The target was acyl carrier protein from Lactobacillaceae.

Target sequence: MTRAEIFDKIADIIADRFETDRDQINEQLNFKKDLDADSIDFVEFVLELEDTFNAEISDEDAEKLMTVGEVVDYIVAHQTEDK

Starting nanobody (VHH), numbered sequentially along the chain: EVQLVESGGGLVQAGDSLRLSCTASGRIDDRYPMAWFRQAPGKEREFVSVIYRRLSPTDYADSVRGRFSISADSAKNTVYLQMNSLKPEDTAVYYCAVAVSPHYRGYLSESAYDHWGQGTQVTVSS

Co-folded model of the target and the binder:
Amino acid sequence: MTRAEIFDKIADIIADRFETDRDQINEQLNFKKDLDADSIDFVEFVLELEDTFNAEISDEDAEKLMTVGEVVDYIVAHQTEDK
Amino acid sequence: EVQLVESGGGLVQAGDSLRLSCTASGRIDDRYPMAWFRQAPGKEREFVSVIYRRLSPTDYADSVRGRFSISADSAKNTVYLQMNSLKPEDTAVYYCAVAVSPHYRGYLSESAYDHWGQGTQVTVSS
Repeated sequence: MTRAEIFDKIADIIADRFETDRDQINEQLNFKKDLDADSIDFVEFVLELEDTFNAEISDEDAEKLMTVGEVVDYIVAHQTEDK
Repeated sequence: EVQLVESGGGLVQAGDSLRLSCTASGRIDDRYPMAWFRQAPGKEREFVSVIYRRLSPTDYADSVRGRFSISADSAKNTVYLQMNSLKPEDTAVYYCAVAVSPHYRGYLSESAYDHWGQGTQVTVSS
């Protein structure tokens, strides 16, 4: 998938899960600061990312993902690895 | 098939503590939440607490927040509910539940959970 396609999928998940207007979602968007996501919101988001992209995201890596852009970069970097 | 067994219920006095255990047979995918629900006589089953073993987040019903604590021991396939400062209103059958299929919201709802234990009675007298 292209980086733009990955961003679009992630943005759609965020818009639905956090009930946020799609046009407010950009790469600088912060889950805790901008979406007021609690820890359960975030873990469910991580699990949805794993299912959507057929990925495994360790808890250590997940704890470092603060913004939409960081999530996109993570998926881009890991889609080239064998799962 | 996953089977859940609750234990630790009993008759106690108001102000006492109890610790419930829920042990699962077989392997449970650590991506899915485990929860406690309770049902008092004549009432619908209500959410008590949830834990995700990924990133270890928890949540609680407002009526028990600050008094109950949920924890997990993944090595033993067991979830615990520590119940402190028990009140007569906490009298209920307590059920353990686990989801075994993907879902992304609704941990407060009974429908989010695919497997349920038989329940353990907790009775709190004044």

None of these binders was made or assayed, and all structures and binding effects are predictions.

## Mutant 1

The binder's CDR2 received Tyr52 to Gln and Pro57 to Leu. Tyr52 had lain against target Ile40, Val43, Glu44 and Leu47, hydrogen bonding to Glu44, while Pro57 had touched target Ser39, Ile40 and Val43. Predicted affinity declined sharply from the baseline, the starting design. No reliable binding arrangement emerged. Loss of the aromatic ring or crowding by leucine could each have been responsible.

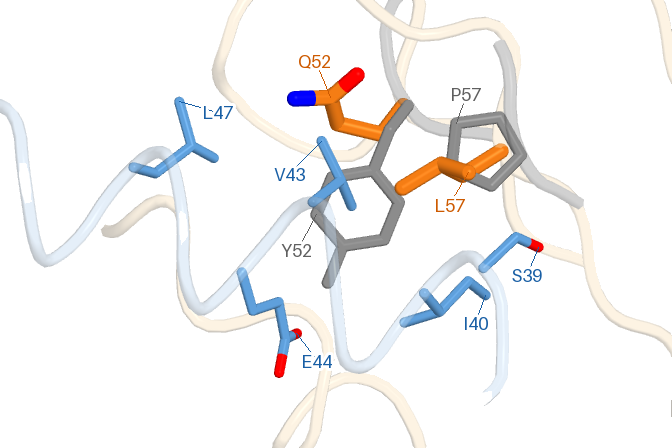
Tyr52 to Gln and Pro57 to Leu overlaid on the earlier pose, with old side chains gray, new ones orange and target residues, including Ile40, Val43 and Glu44, blue. Dashes in these pictures mark polar contacts in a single prediction; a bond that most other predictions lack is treated as absent in the text.

## Mutant 2

The substitutions were Arg54 to Val in CDR2 and Tyr104 to Ile in CDR3. Arg54 had formed salt bridges with target Glu50 and Asp59, touched Leu47 and hydrogen bonded to the Ile57 backbone. Tyr104 had contacted target Glu48 and hydrogen bonded to Asp51. After both changes, the binder showed a predicted loss in affinity.

Val54 reached only target Val43, Ile104 grazed target Arg17 and Glu44, and binder Arg31 switched its salt bridge from target Asp51 to Glu50. Removing polar partners from an acidic surface was probably costly, although the two effects were not separated.

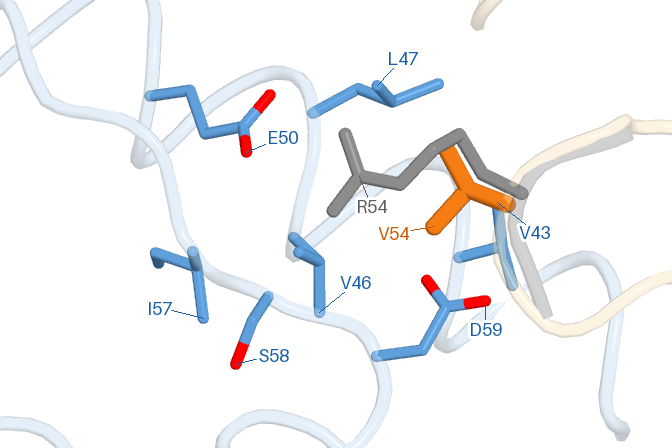
Arg54 to Val near target Val43, Glu50 and Asp59.

## Mutant 3

Tyr104 to Ile, replacing the partner of target Glu48 and Asp51, was paired with Tyr107 to Trp, a CDR3 position touching target Ile40. With these made, the binder was predicted to bind worse than the baseline. Trp107 kept the Ile40 contact, Ile104 only brushed target Arg17 and Glu44, and binder Arg105 gained a salt bridge to target Asp16. Either the lost hydrogen bond or the bulkier ring may have outweighed that gain.

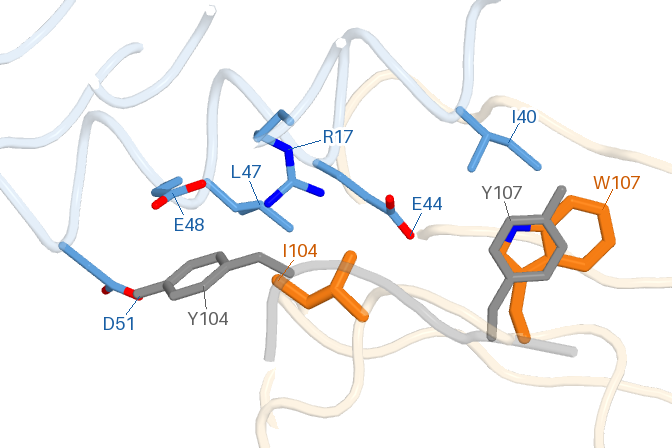
Tyr104 to Ile and Tyr107 to Trp near target Ile40, Glu48 and Asp51.

## Mutant 4

Pro57 to Ala altered the CDR2 residue resting on target Ser39, Ile40 and Val43. Predicted affinity improved over the baseline, and the substitution was carried forward. Alanine preserved these contacts, while binder Leu55 gained target Val46 and binder Asp59 gained target Ile40. A small residue without proline's backbone constraint may have let the loop settle closer to the hydrophobic surface.

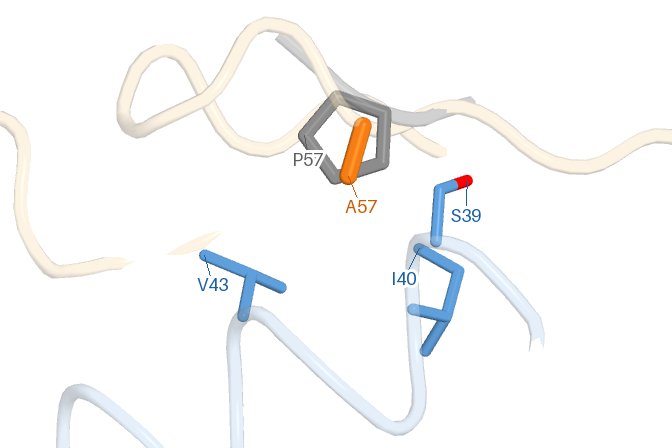
Pro57 to Ala beside target Ser39, Ile40 and Val43.

## Mutant 5

Leu55 to Tyr in CDR2 accompanied Tyr107 to Ile. Leu55 had sat among target Phe42, Val43, Val46, Asp59, Ala62 and Glu63, its backbone hydrogen bonded to Asp59. In this baseline, Tyr107 only skimmed target Glu44. The binder showed a large predicted loss in affinity.

Tyr55 lost target Phe42 and Glu63 and hydrogen bonded to the target Ile57 backbone instead of Asp59. Ile107 touched target Ile40, binder Asp59 left that residue, and binder Arg105 paired with target Glu48. Tyrosine may have fitted the leucine site poorly, though its effect was not isolated.

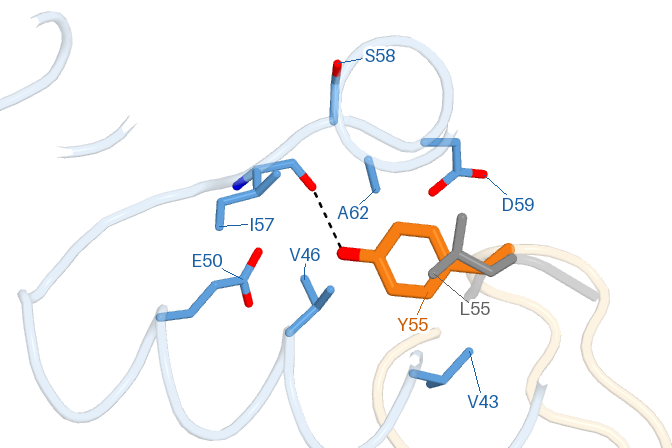
Leu55 to Tyr among target Val43, Val46, Asp59 and Ala62.

## Mutant 6

CDR2 received Tyr52 to Asn and Arg53 to Gly. Tyr52 had covered target Ile40, Val43, Glu44 and Leu47, whereas Arg53 had made only marginal contact with target Asp59. This mutant was expected to bind far worse, and it could not be placed dependably on the target. Asparagine was probably too short and polar to cover the patch, and glycine may also have loosened the loop.

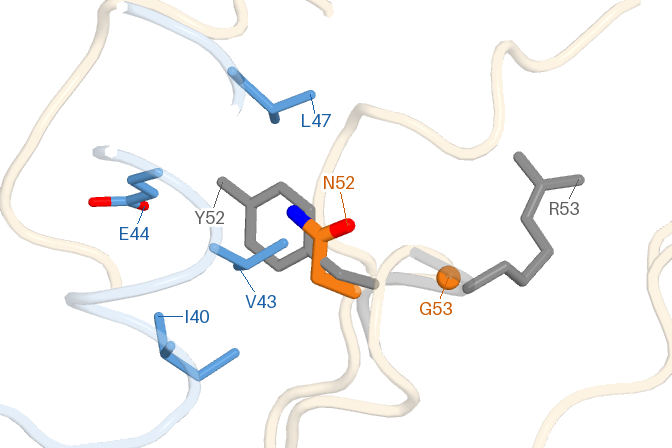
Tyr52 to Asn and Arg53 to Gly near target Ile40, Val43, Glu44 and Leu47.

## Mutant 7

Ala57 to Phe enlarged the binder side chain facing target Ser39, Ile40 and Val43. Computed affinity fell steeply from the baseline, and the binding geometry became uncertain. Since proline had been accommodated and alanine preferred, the position probably lay too close to the target helix to admit a large ring.

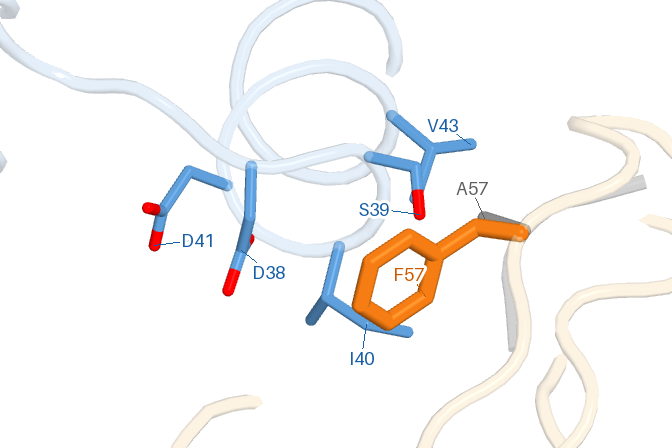
Ala57 to Phe overlaid on the earlier pose, near target Ser39, Ile40 and Val43.

## Mutant 8

Tyr52 to Ile was combined with Leu55 to Trp. The original binder residues had spanned the target's hydrophobic surface, from Ile40 and Leu47 to Phe42, Val46 and Ala62. After these substitutions, the binder showed a large loss in modelled affinity, with no trustworthy complex. Both replacements were hydrophobic, which suggested that shape or the lost hydrogen bond to target Glu44 also mattered.

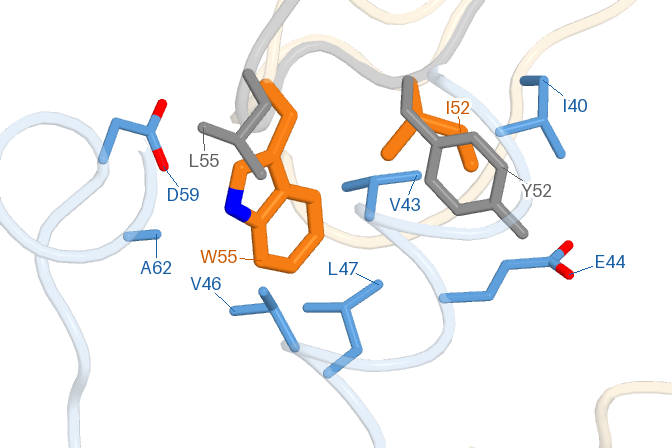
Tyr52 to Ile and Leu55 to Trp overlaid on the earlier pose, near target Val43, Val46 and Leu47.

## Mutant 9

Tyr52 to Phe removed the hydroxyl from the binder residue bonded to target Glu44, and Leu55 to Val shortened the one touching target Phe42, Val46 and Ala62. The binder was predicted to bind far worse, and its position on the target was unresolved. Although both changes were conservative, phenylalanine lacked a side-chain hydrogen bond donor and valine may have underfilled its site. Neither could be singled out.

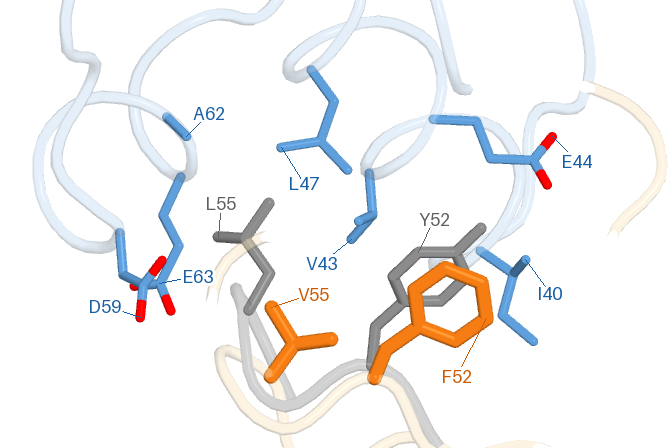
Tyr52 to Phe and Leu55 to Val near target Val43, Glu44 and Ala62.

## Mutant 10

The binder received Tyr52 to Arg and Tyr104 to Gly. Tyr52 had lain across the target helix around Val43, while Tyr104 now touched target Glu48 and made a backbone hydrogen bond with target Arg17. Predicted affinity dropped far below the baseline, and no well-defined complex formed. Arginine might have complemented target Glu44, but probably made a poor cover for the surrounding nonpolar residues. The contribution of glycine was unknown.

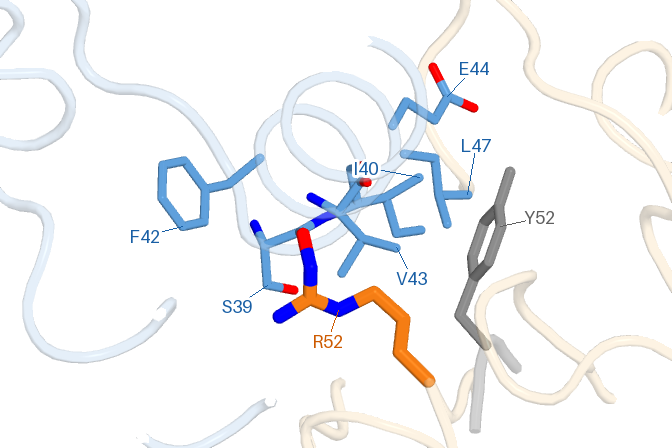
Tyr52 to Arg near target Ile40, Val43, Glu44 and Leu47.

## Mutant 11

Tyr104 to Leu alone replaced the binder residue contacting target Arg17 and Glu48. The mutant showed approximate parity with the baseline in predicted affinity and was not carried forward. Leu104 made only glancing contact with target Glu44. The tyrosine's contacts therefore seemed dispensable in this baseline, which cautioned against blaming position 104 for the earlier paired losses.

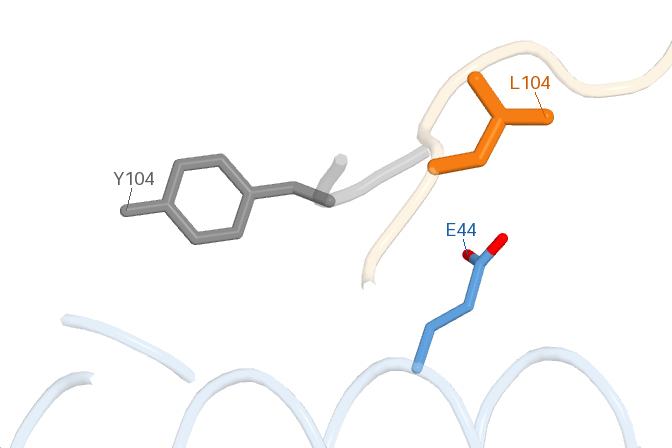
Tyr104 to Leu near target Glu44, with the old binder overlaid on the new pose.

## Mutant 12

Tyr52 to Met alone replaced the binder ring that touched target Ile40, Val43, Glu44 and Leu47. With this change, the binder was expected to bind far worse. Met52 retained the other contacts but lost Leu47 and the hydrogen bond to Glu44, and binder Leu55 lost target Val46. This isolated substitution suggested that a flexible hydrophobic chain could not match tyrosine's combination of a broad ring and a hydroxyl.

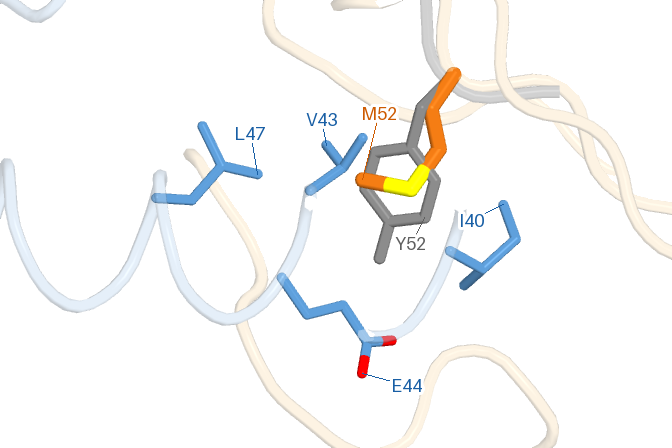
Tyr52 to Met beside target Ile40, Val43, Glu44 and Leu47.

## Mutant 13

The substitutions were Met34 to Ile in CDR1 and Ala99 to Asp in CDR3, where neither original residue had consistently touched the target. Predicted affinity rose above the baseline, and both were carried forward. The new residues also stayed clear of the target, although binder Tyr104 gained contact with target Glu44. An indirect effect on loop shape was plausible, but the contacts did not establish a cause.

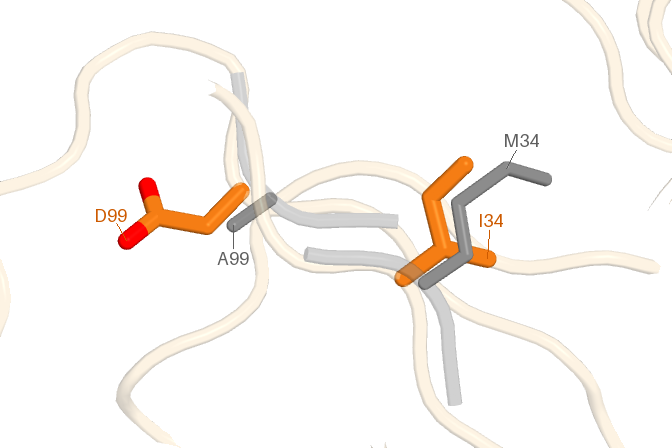
Met34 to Ile and Ala99 to Asp, with no target residue close enough to draw.

## Mutant 14

CDR3 received Val100 to Thr and Pro102 to Gly, both at positions without persistent target contact. The binder showed a predicted gain in affinity and became the new baseline. Thr100 remained away from the target, Gly102 just reached target Asp51, and binder Tyr104 lost contact with target Glu48 and Asp51. These changes did not explain the gain, which may have reflected a more favorable loop conformation.

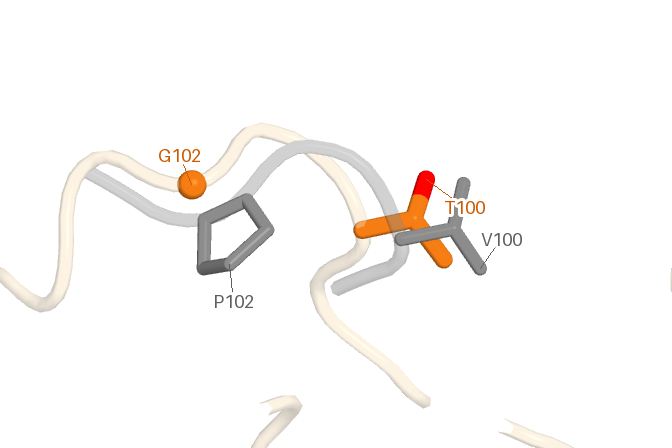
Val100 to Thr and Pro102 to Gly, with no target residue close enough to draw.

## Mutant 15

Tyr52 to Leu was paired with Tyr107 to Thr. Both binder tyrosines had touched target Ile40, and Tyr52 had also engaged Val43, Glu44 and Leu47. The mutant was predicted to bind far worse than the baseline.

Leu52 kept only target Val43, while Thr107 hydrogen bonded to target Glu44. Binder Val50 reached target Ile40, but binder Leu55 lost target Val46, and binder Asp59 left Ile40 and approached the similarly charged target Asp38. Reduced hydrophobic coverage and charge repulsion could both have contributed.

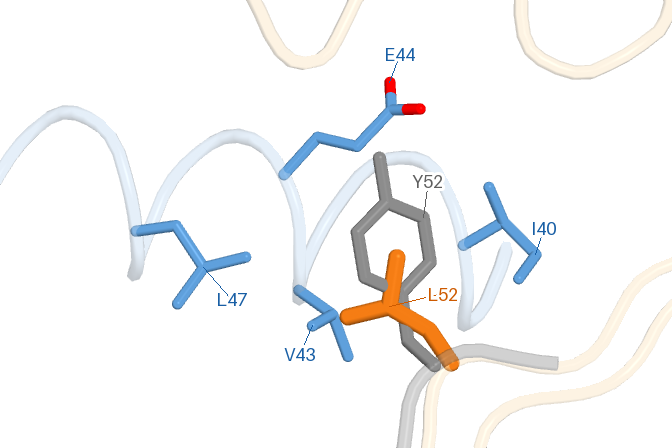
Tyr52 to Leu near target Ile40, Val43, Glu44 and Leu47.

## Mutant 16

Arg31 to Trp in CDR1 accompanied His103 to Gly in CDR3. Arg31 had touched target Leu47 and formed salt bridges with Glu50 and Asp51, while His103 had grazed target Arg17. Modelled affinity declined sharply from the baseline.

Neither replacement maintained target contact. Binder Tyr104 regained target Glu48, but binder Arg105 lost its salt bridge to that residue and moved away from target Arg17. Losing Arg31's charge pairing was a likely cause, although glycine may also have disturbed CDR3.

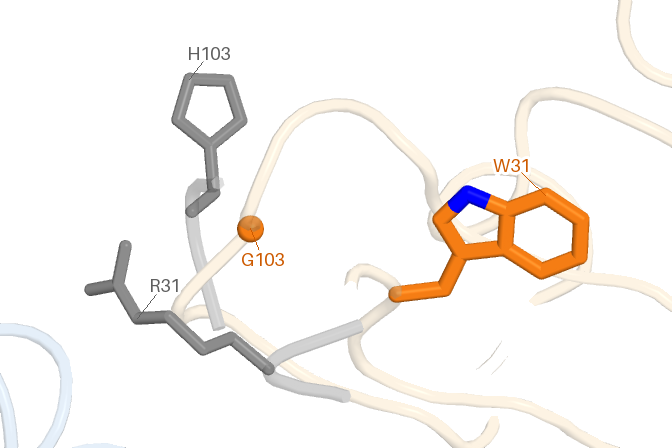
Arg31 to Trp and His103 to Gly, with the old binder overlaid on the new pose and no target residue close enough to draw.

## Mutant 17

Arg54 to Trp replaced the binder residue that bridged target Glu50 and Asp59, touched Leu47 and bonded to the Ile57 backbone. Afterwards, the binder showed a large predicted loss in affinity.

Trp54 lay against target Val43, Val46, Leu47, Asp59 and Ala62, while binder Leu55 lost target Phe42 and Val46. Binder Arg31 shifted toward target Glu50 and the Ile57 backbone, giving up Asp51. The ring apparently intruded on Leu55's site without replacing the charge pairing, which valine had also lacked.

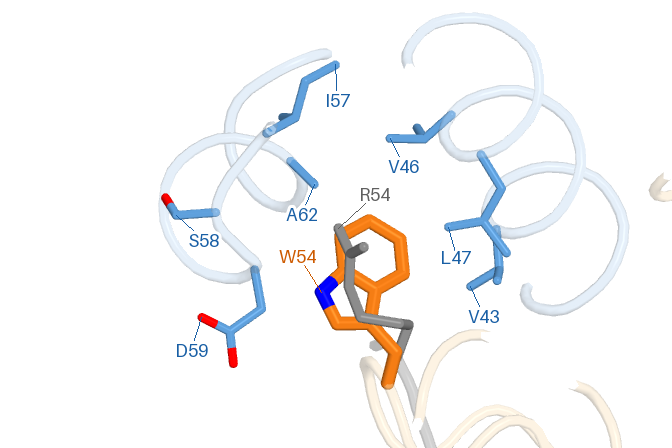
Arg54 to Trp among target Val43, Val46, Leu47 and Asp59.

## Final design and target preferences

Mutant 14 was the best design overall, combining Met34 to Ile, Pro57 to Ala, Ala99 to Asp, Val100 to Thr and Pro102 to Gly. It was predicted to bind far better than the starting nanobody, with a confidently modelled interface.

Final sequence: EVQLVESGGGLVQAGDSLRLSCTASGRIDDRYPIAWFRQAPGKEREFVSVIYRRLSATDYADSVRGRFSISADSAKNTVYLQMNSLKPEDTAVYYCAVDTSGHYRGYLSESAYDHWGQGTQVTVSS

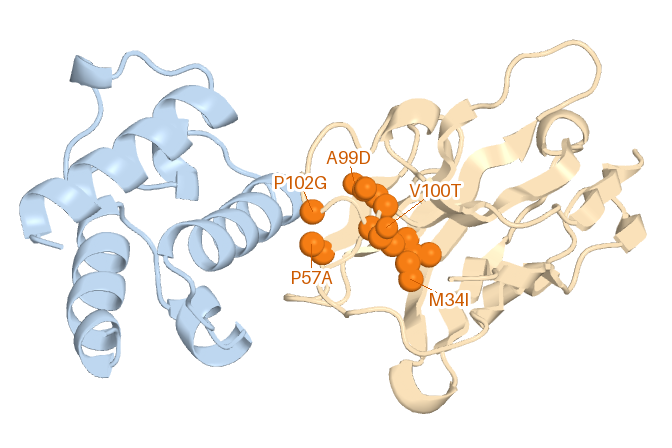
The final complex, with the target pale blue, the binder pale orange and side chains that differ from the start as orange spheres.

The predictions favored a closely fitted CDR2 over the target's hydrophobic patch of Ile40, Phe42, Val43, Val46 and Leu47. Binder position 52 called for tyrosine, which covered the patch and hydrogen bonded to target Glu44, and every mutant lacking it fared far worse. Position 55 appeared to suit leucine, though its alternatives were tried only in pairs. Position 57 favored a small side chain, with alanine preferred.

Around that patch, the predictions favored binder arginines facing target carboxylates. Arg54 paired with Glu50 and Asp59, Arg31 with Glu50 and Asp51, and the unvaried Arg105 with Asp16 and Glu48. Binder position 104 tolerated leucine, and the role of Tyr107 against target Ile40 was never isolated.

Further predicted gains came from paired substitutions in CDR1 and CDR3 with little or no target contact. The changes to avoid were replacing Tyr52, adding bulk at binder positions 55 or 57, and exchanging the salt-bridging arginines for hydrophobic residues.